Client: The target is Peptide deformylase, from Notothenioidei.
Target sequence: MWSGFLPREEKYSGRHRLLPRFCTNCSQRLIGWLELRDLMDVYQRSVFSRSAVRKLLSPEYKALLYRIQHTLQLCVSSPTPSKWYEAIKKMEKKIKKKRRDERALKAVREFNFVLIWINELQHQNM
Starting minibinder: MSKKEKPKKILVEDAIELAKAQIELLEKLYEEKKDEDEEDELEYKYTVGILKLIIESLEEEKKKLQ

Folding the sequences together gives this model.
């Protein structure tokens, strides 16, 4: 017999994290500025572009996203894809597969990890 | 100078403001789900706390980069 679903659990439709499990000072999936650039590109084209997400964003939020993405594209302009580009593309495919609005909103909630990584990368060259 | 250090100086101010805006966005999302789950409130408060610490950390870094 099915037990009832909590609305939060139905909203997430699977309990796993969308973002790859990167770290800034480990031997496994080390995130750097190149990964951050590629990740911001995915967020802009596959998360923040969704109408369900865009309607929640202030004009200031949208402008800041664009400014950060633009800065990364100009200042982190390596012609080579980031080391973890394929993991980032796999995340994008998961977001676009099904229940796209729910997954886009989940990715917005996970954007806190991107901000954590920006903060950590800002401190690495100390 | 390495090009890797350029994003740090340019990004810090925008990252501070985006973290503040993320707090406002999370507040909107939490208010839309009001009364659904007490654990959602704890997760929201914890996440806002982390973002505030990030803002403080980036503000300190901004001073060093000037």
């Amino acid at each position: 017999m099915w037990s009832g679903f909590l609305p939060r659990e139905e909203k997430y439709s699977g309990r796993h994290r969308l973002l790859p499990r990167f770290c800034t000072n480990c031997s496994q999936r080390l995130i750097g500025w190149l990964e951050l650039r590629d990740l911001m590109d995915v967020y802009q084209r596959s998360v923040f572009s969704r109408s369900a997400v865009r309607k929640l964003l202030s004009p200031e939020y949208k402008a800041l996203l664009y400014r950060i993405q633009h800065t990364l594209q100009l200042c982190v302009s390596s012609p080579t894809p980031s080391k973890w580009y394929e993991a980032i593309k796999k995340m994008e495919k998961k977001i676009k597969k099904k229940r796209r609005d729910e997954r886009a909103l989940k990715a917005v909630r996970e954007f806190n990890f991107v901000l954590i990584w920006i903060n950590e990368l800002q401190h690495q060259n100390m | 100078m390495s090009k890797k250090e350029k994003p740090k100086k340019i990004l810090v101010e925008d990252a501070i403001e985006l973290a503040k805006a993320q707090i406002e966005l999370l507040e909107k999302l939490y208010e839309e789900k009001k009364d659904e789950d007490e654990e959602d409130e704890l997760e929201y408060k914890y996440t806002v706390g982390i973002l505030k610490l990030i803002i403080e950390s980036l503000e300190e870094e901004k001073k060093k980069l000037q």
All structures and binding effects discussed here are computed, judged from models of the complex and its interface, not measured.

Client: The first variant carries two mutations, A21Y in the binder's helix 1 and S57Y in its helix 2. What happens?

Consultant: Computed binding goes down sharply, so the starting design remains the parent. Ala21 packs on the target's Tyr61; Tyr21 reaches Glu60 and Leu64 as well. Ser57 hydrogen-bonds to the target's Asn119 and His123, whereas Tyr57 only packs against His123. Lost hydrogen bonds and added bulk may both matter, but the pair can't be separated here.

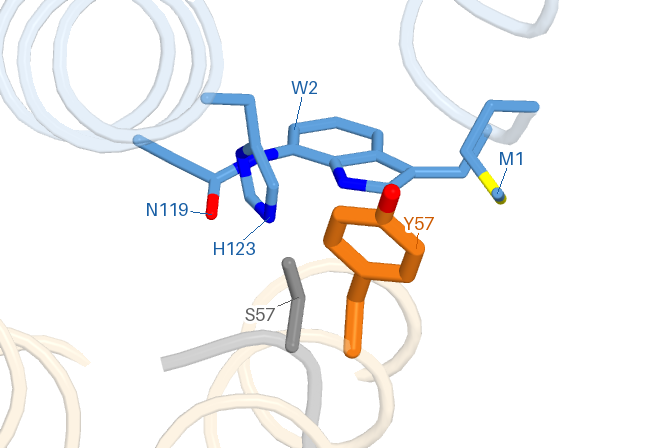
Close-up of S57Y, with the old side chain in gray, the new one in orange and the target's residues, including Trp2, Asn119 and His123, in blue. These views use one predicted model apiece and draw its polar contacts as dashes; a bond that most other predictions lack is treated as absent in the text.

Client: Next is L25K, a single mutation in helix 1. How does the parent take a charge there?

Consultant: It is predicted to be highly damaging, and the parent stays. Leu25 packs among the target's Leu56, Leu57, Tyr61 and Val108. Lys25 gives up that packing for one side-chain hydrogen bond to the backbone of Leu56, and the binder's modelled position shifts. The likely reason is that a charged side chain suits this greasy patch poorly.

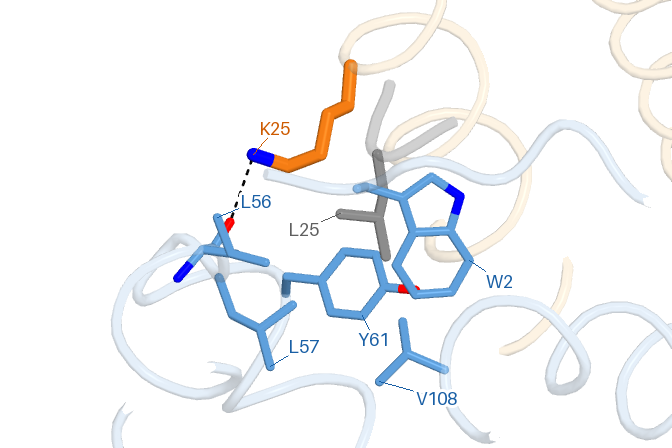
Close-up of L25K beside the target's Leu56, Leu57, Tyr61 and Val108.

Client: What about K4W with K8V, both near the start of helix 1?

Consultant: The pair is predicted to be tolerated, with no real change, and isn't carried forward. Lys4 has no steady contact with the target, while Trp4 packs on Cys75 and Val76. Lys8 hydrogen-bonds to Gln122 through both its backbone and its side chain; Val8 loses those bonds and touches the target only lightly. New packing at position 4 may offset the loss at position 8.

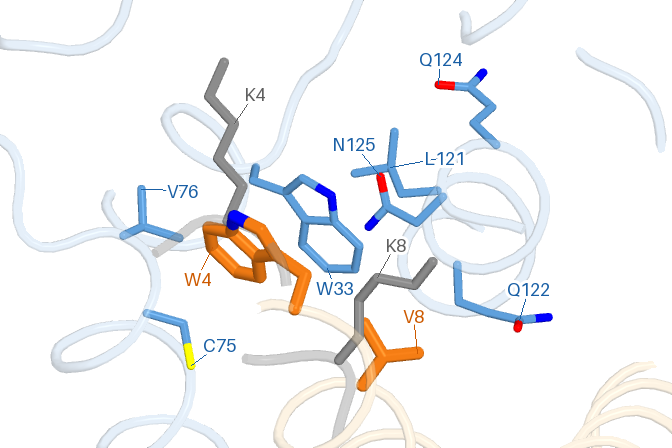
Close-up of K4W and K8V, with target residues including Cys75, Val76 and Gln122.

Client: And E32V, towards the end of helix 1?

Consultant: The modelled interaction is about as strong as before, so Glu32 stays in the parent. It only grazes the target's Leu56, and Val32 has no steady contact at all. With so little at stake, losing the negative charge probably costs little.

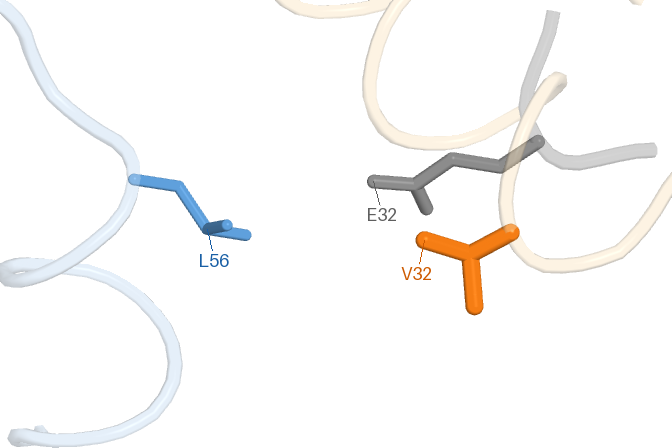
Close-up of E32V near the target's Leu56.

Client: Position 25 comes up again, this time as L25I together with L29W, one helical turn further on. Does computed binding move?

Consultant: Hardly; the parent is kept. Ile25 holds on to Tyr61 but loses Leu56, Leu57 and Val108. Trp29, replacing a leucine that makes only light contacts, packs on Leu56, Leu105, Val108 and Arg109. The broad tryptophan plausibly makes up for what position 25 gives away.

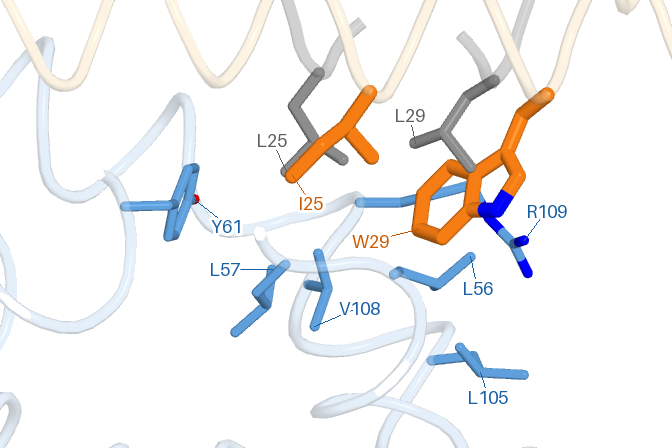
Close-up of L25I and L29W against target residues including Leu56, Tyr61, Val108 and Arg109.

Client: Now helix 2, with I54V. What does trimming that side chain do?

Consultant: It is predicted to improve binding, and I54V joins the parent. Ile54 packs on the target's Leu115, Ile116 and Asn119; Val54 keeps Ile116 and Asn119 but lets go of Leu115. In helix 1, Leu11 gains contact with Ile118. Valine stays hydrophobic while taking less room, but these contacts don't really account for the gain.

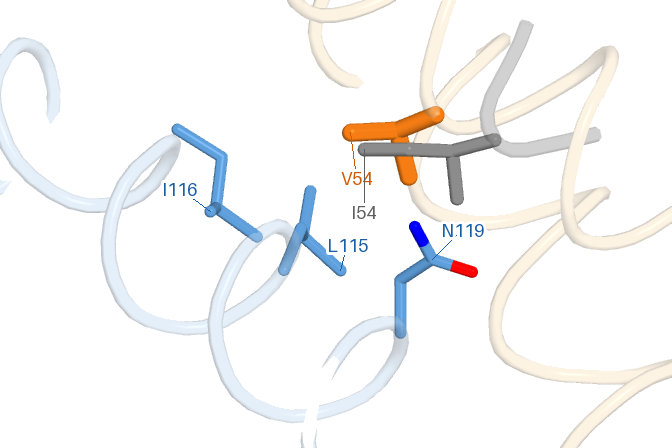
Close-up of I54V beside the target's Leu115, Ile116 and Asn119.

Client: On the new parent, take A21L, back in helix 1. Is a larger greasy side chain welcome?

Consultant: It is accepted without a predicted gain or loss, so Ala21 remains. Ala21 packs on the target's Tyr61, and Leu21 adds Glu60. Part of the added surface lies against a charged residue, which may be why it earns nothing.

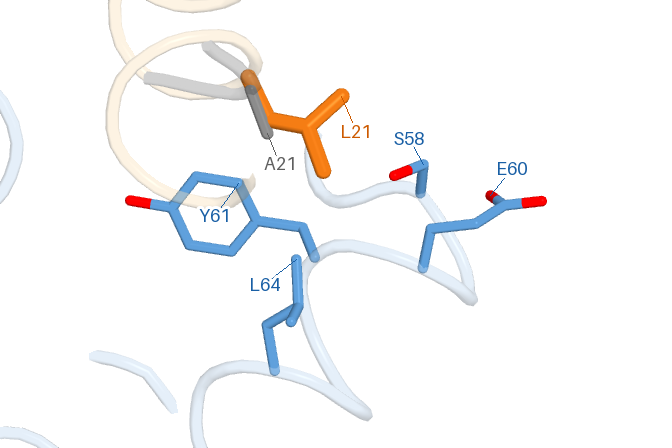
Close-up of A21L near target residues including Glu60 and Tyr61.

Client: How about D37S, in the loop between the helices?

Consultant: Computed binding is essentially unchanged, and Asp37 stays. Neither Asp37 nor Ser37 makes steady contact with the target, so swapping a charged side chain for a small polar one has little to act on.

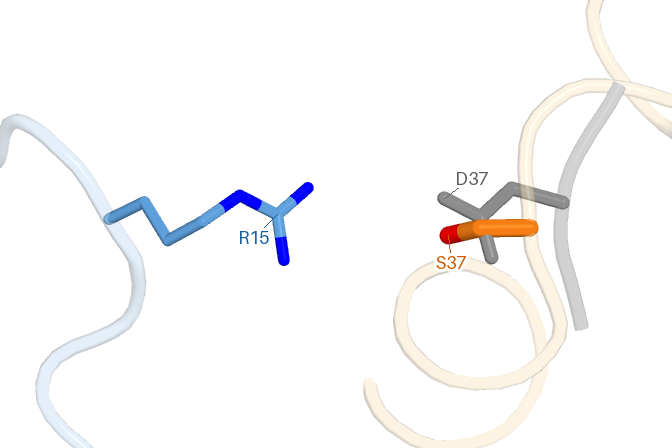
Close-up of D37S, with the target's Arg15 drawn.

Client: The next variant pairs A21M with E32N, both in helix 1. Where does it land?

Consultant: Level with the parent, which is retained. Met21 packs on Glu60 as well as Tyr61, much as leucine does at that position. Asn32 loses Glu32's faint touch on Leu56, just as valine does. Position 21 seems to have space for a flexible hydrophobic side chain without rewarding it.

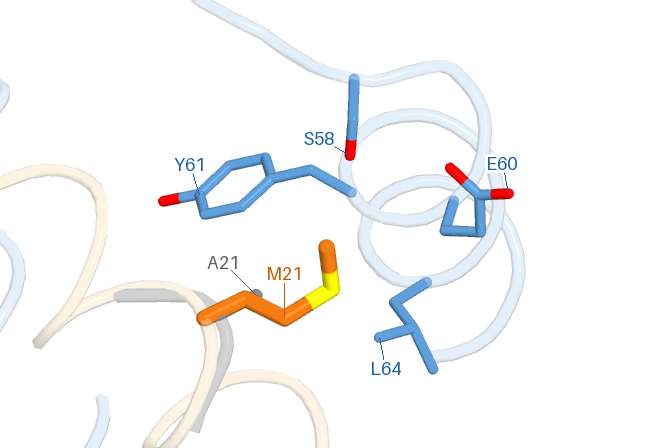
Close-up of A21M near target residues including Glu60 and Tyr61.

Client: What does L51Y do, in the middle of helix 2?

Consultant: It brings a large predicted loss, and Leu51 is kept. Tyr51 still packs on the target's Asn112 and Leu115, and its side chain even gains a hydrogen bond to the backbone of Asn112. Elsewhere, though, Leu18 and Gln22 lose their packing on Leu115, and Val54 loses Asn119. The bulkier ring probably disturbs its neighbors more than one hydrogen bond can repay.

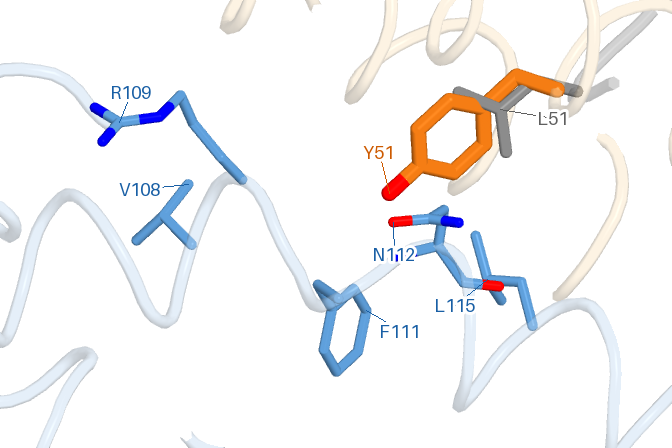
Close-up of L51Y beside target residues including Asn112 and Leu115.

Client: Try Q22H in helix 1. Can histidine stand in for glutamine?

Consultant: Yes, it is predicted to be tolerated, though with no advantage, so Gln22 stays. Gln22 hydrogen-bonds to the target's Tyr61 and to the backbone of Val108, and packs on Phe111 and Leu115. His22 preserves all of that and also packs on Tyr61 and Val108. Both side chains are polar and can hydrogen-bond, which fits the even result.

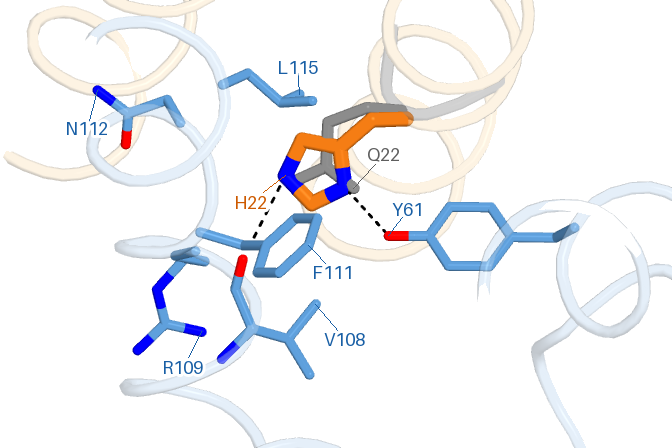
Close-up of Q22H with target residues including Tyr61, Val108 and Leu115.

Client: Then P7T, near the start of helix 1, combined with T47L in helix 2. What is the verdict?

Consultant: The modelled interaction gets stronger, and both mutations enter the parent alongside I54V. Pro7 packs on the target's Cys75, while Thr7 makes only faint contacts. Thr47 packs on Asn112; Leu47 packs instead on Tyr12 and Arg109, and its backbone hydrogen-bonds to Asn112. The added greasy surface at 47 is the likelier source of the gain, though neither mutation is tested alone.

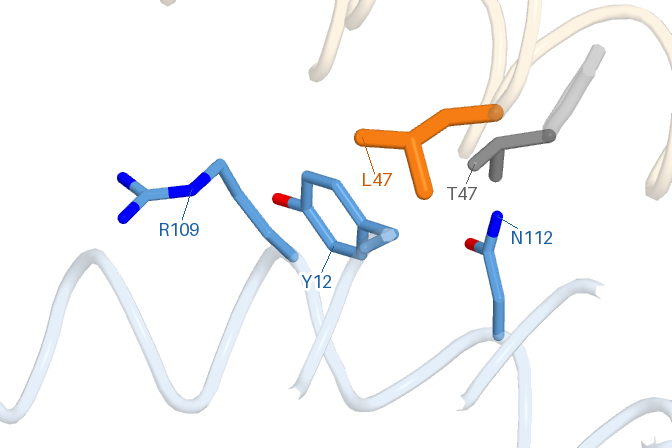
Close-up of T47L beside the target's Tyr12, Arg109 and Asn112.

Client: With that parent, consider K4R plus L29P, both in helix 1. What follows?

Consultant: The pair is predicted to impair binding, and the parent stands. Arg4 gains a side-chain hydrogen bond to the backbone of the target's Met126. Pro29 loses Leu29's packing on Leu56 and Val108; nearby, Lys28 loses its hydrogen bond to the backbone of Leu56, and Tyr30 its packing on Arg109. Proline fits badly inside a helix, so L29P is the probable culprit, though not a proven one.

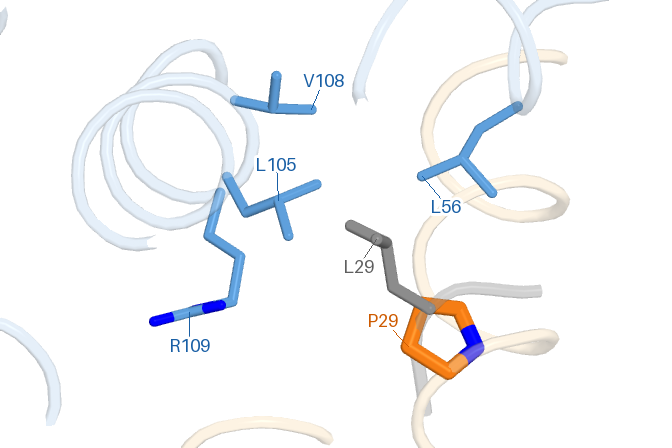
Close-up of L29P near target residues including Leu56, Val108 and Arg109.

Client: Next, K8Y with D14M, again in helix 1?

Consultant: A plain predicted loss, so neither is adopted. Tyr8 keeps the side-chain hydrogen bond to the backbone of Gln122 and adds packing on Trp33 and Leu121. Met14 packs on Arg67, Ile68 and Thr71 but can't form Asp14's salt bridge with Arg67. Losing that charge pairing may explain the drop, although the two mutations aren't separated.

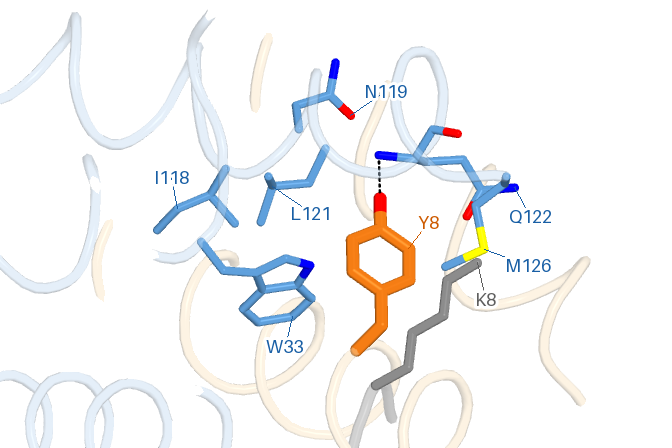
Close-up of K8Y beside target residues including Trp33, Leu121 and Gln122.

Client: Position 57 in helix 2 returns, now as S57G. Does removing the side chain matter?

Consultant: Not noticeably; computed binding holds steady and Ser57 stays. In this parent, Ser57 packs on the target's Trp2 and hydrogen-bonds to Asn119. Gly57 loses both, but its backbone hydrogen-bonds to His123, and the backbone of neighboring Leu58 does so to Asn119. Those new bonds may balance the loss.

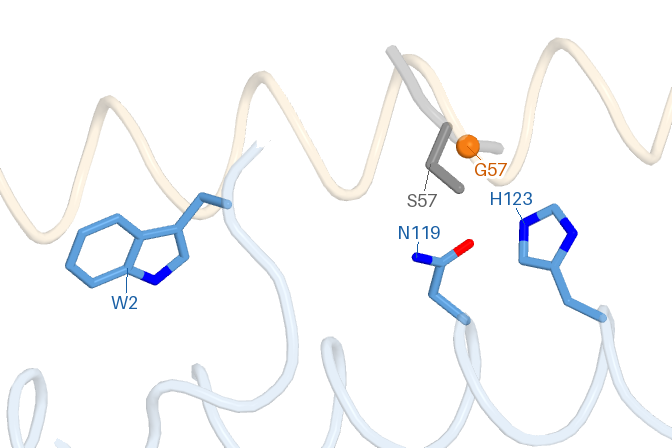
Close-up of S57G with the target's Trp2, Asn119 and His123.

Client: And K64R, close to the end of helix 2?

Consultant: Computed binding stays where it is, and so does Lys64. Neither side chain has a steady contact with the target, and the positive charge is conserved. Leu29 and Leu53 lose some packing in the model, which the mutation doesn't obviously explain.

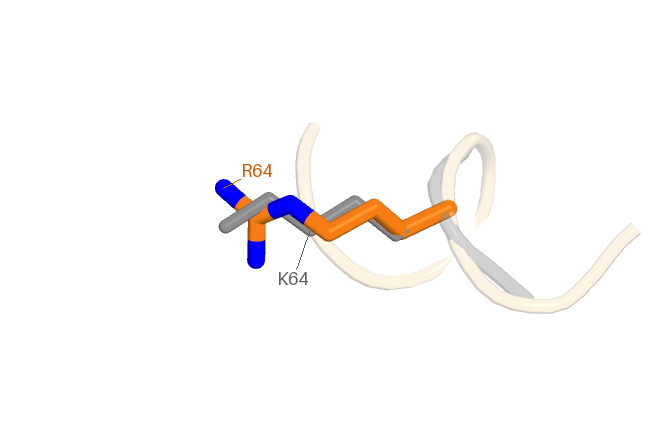
Close-up of K64R, where no target residue is close enough to be drawn.

Client: What about A19F with Y30F, both in helix 1?

Consultant: This variant is predicted to be severely damaging, and the parent is untouched. Ala19 barely meets the target's Leu115, while Phe19 packs on Leu115 and Ile116. Tyr30 hydrogen-bonds to Arg109 and packs on it; Phe30 has no steady contact. Lys8 and Val12 also lose their contacts with Gln122. Bulk at 19 and the missing hydroxyl at 30 are both plausible causes, and the pair leaves them tangled.

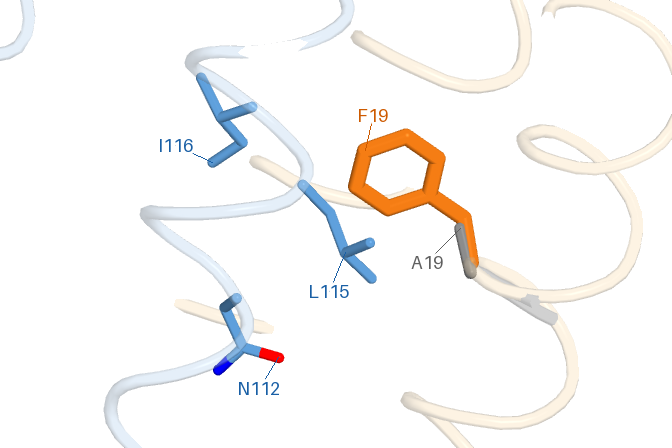
Close-up of A19F beside the target's Asn112, Leu115 and Ile116.

Client: Which design is best overall, then?

Consultant: The parent carrying I54V, P7T and T47L, which is predicted to bind better than the starting design.
Best design: MSKKEKTKKILVEDAIELAKAQIELLEKLYEEKKDEDEEDELEYKYLVGILKLVIESLEEEKKKLQ

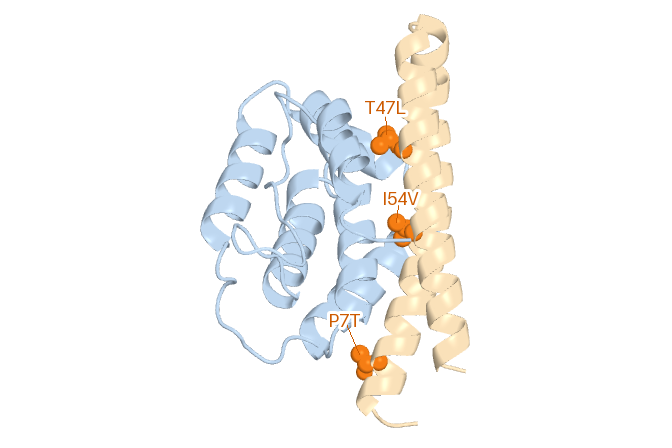
The whole final complex, with the target in pale blue, the binder in pale orange and the side chains that differ from the start as orange spheres.

Client: What does this target want from a binder?

Consultant: The predictions favor two helices with a greasy core and a few well-placed polar contacts. In helix 1, Leu11, Leu18 and Leu25 supply hydrophobic packing. Position 25 should stay hydrophobic: lysine is heavily penalized, while isoleucine is tolerated alongside L29W. Position 22 wants a side chain that can hydrogen-bond, and glutamine or histidine serves. Asp14 pairs with the target's Arg67 and Tyr30 bonds to Arg109; both look worth keeping, though each was changed only alongside another residue.

In helix 2, position 54 favors valine over isoleucine, and position 51 favors leucine over tyrosine. Leucine at 47 looks helpful, with the caveat that it arrives with P7T. Position 57 accepts serine or glycine; tyrosine there appears only in a damaging pair.

Position 21 takes alanine, leucine or methionine equally well, with tyrosine under suspicion from that same pair. Positions 32, 37 and 64 barely meet the target, so changes tried there bring nothing. What to avoid is charge in the greasy patch around Leu56 and Tyr61, a bulky ring at 51 and, probably, proline within helix 1 at 29. New contacts alone are a poor guide: several variants gain some and are still predicted to bind worse.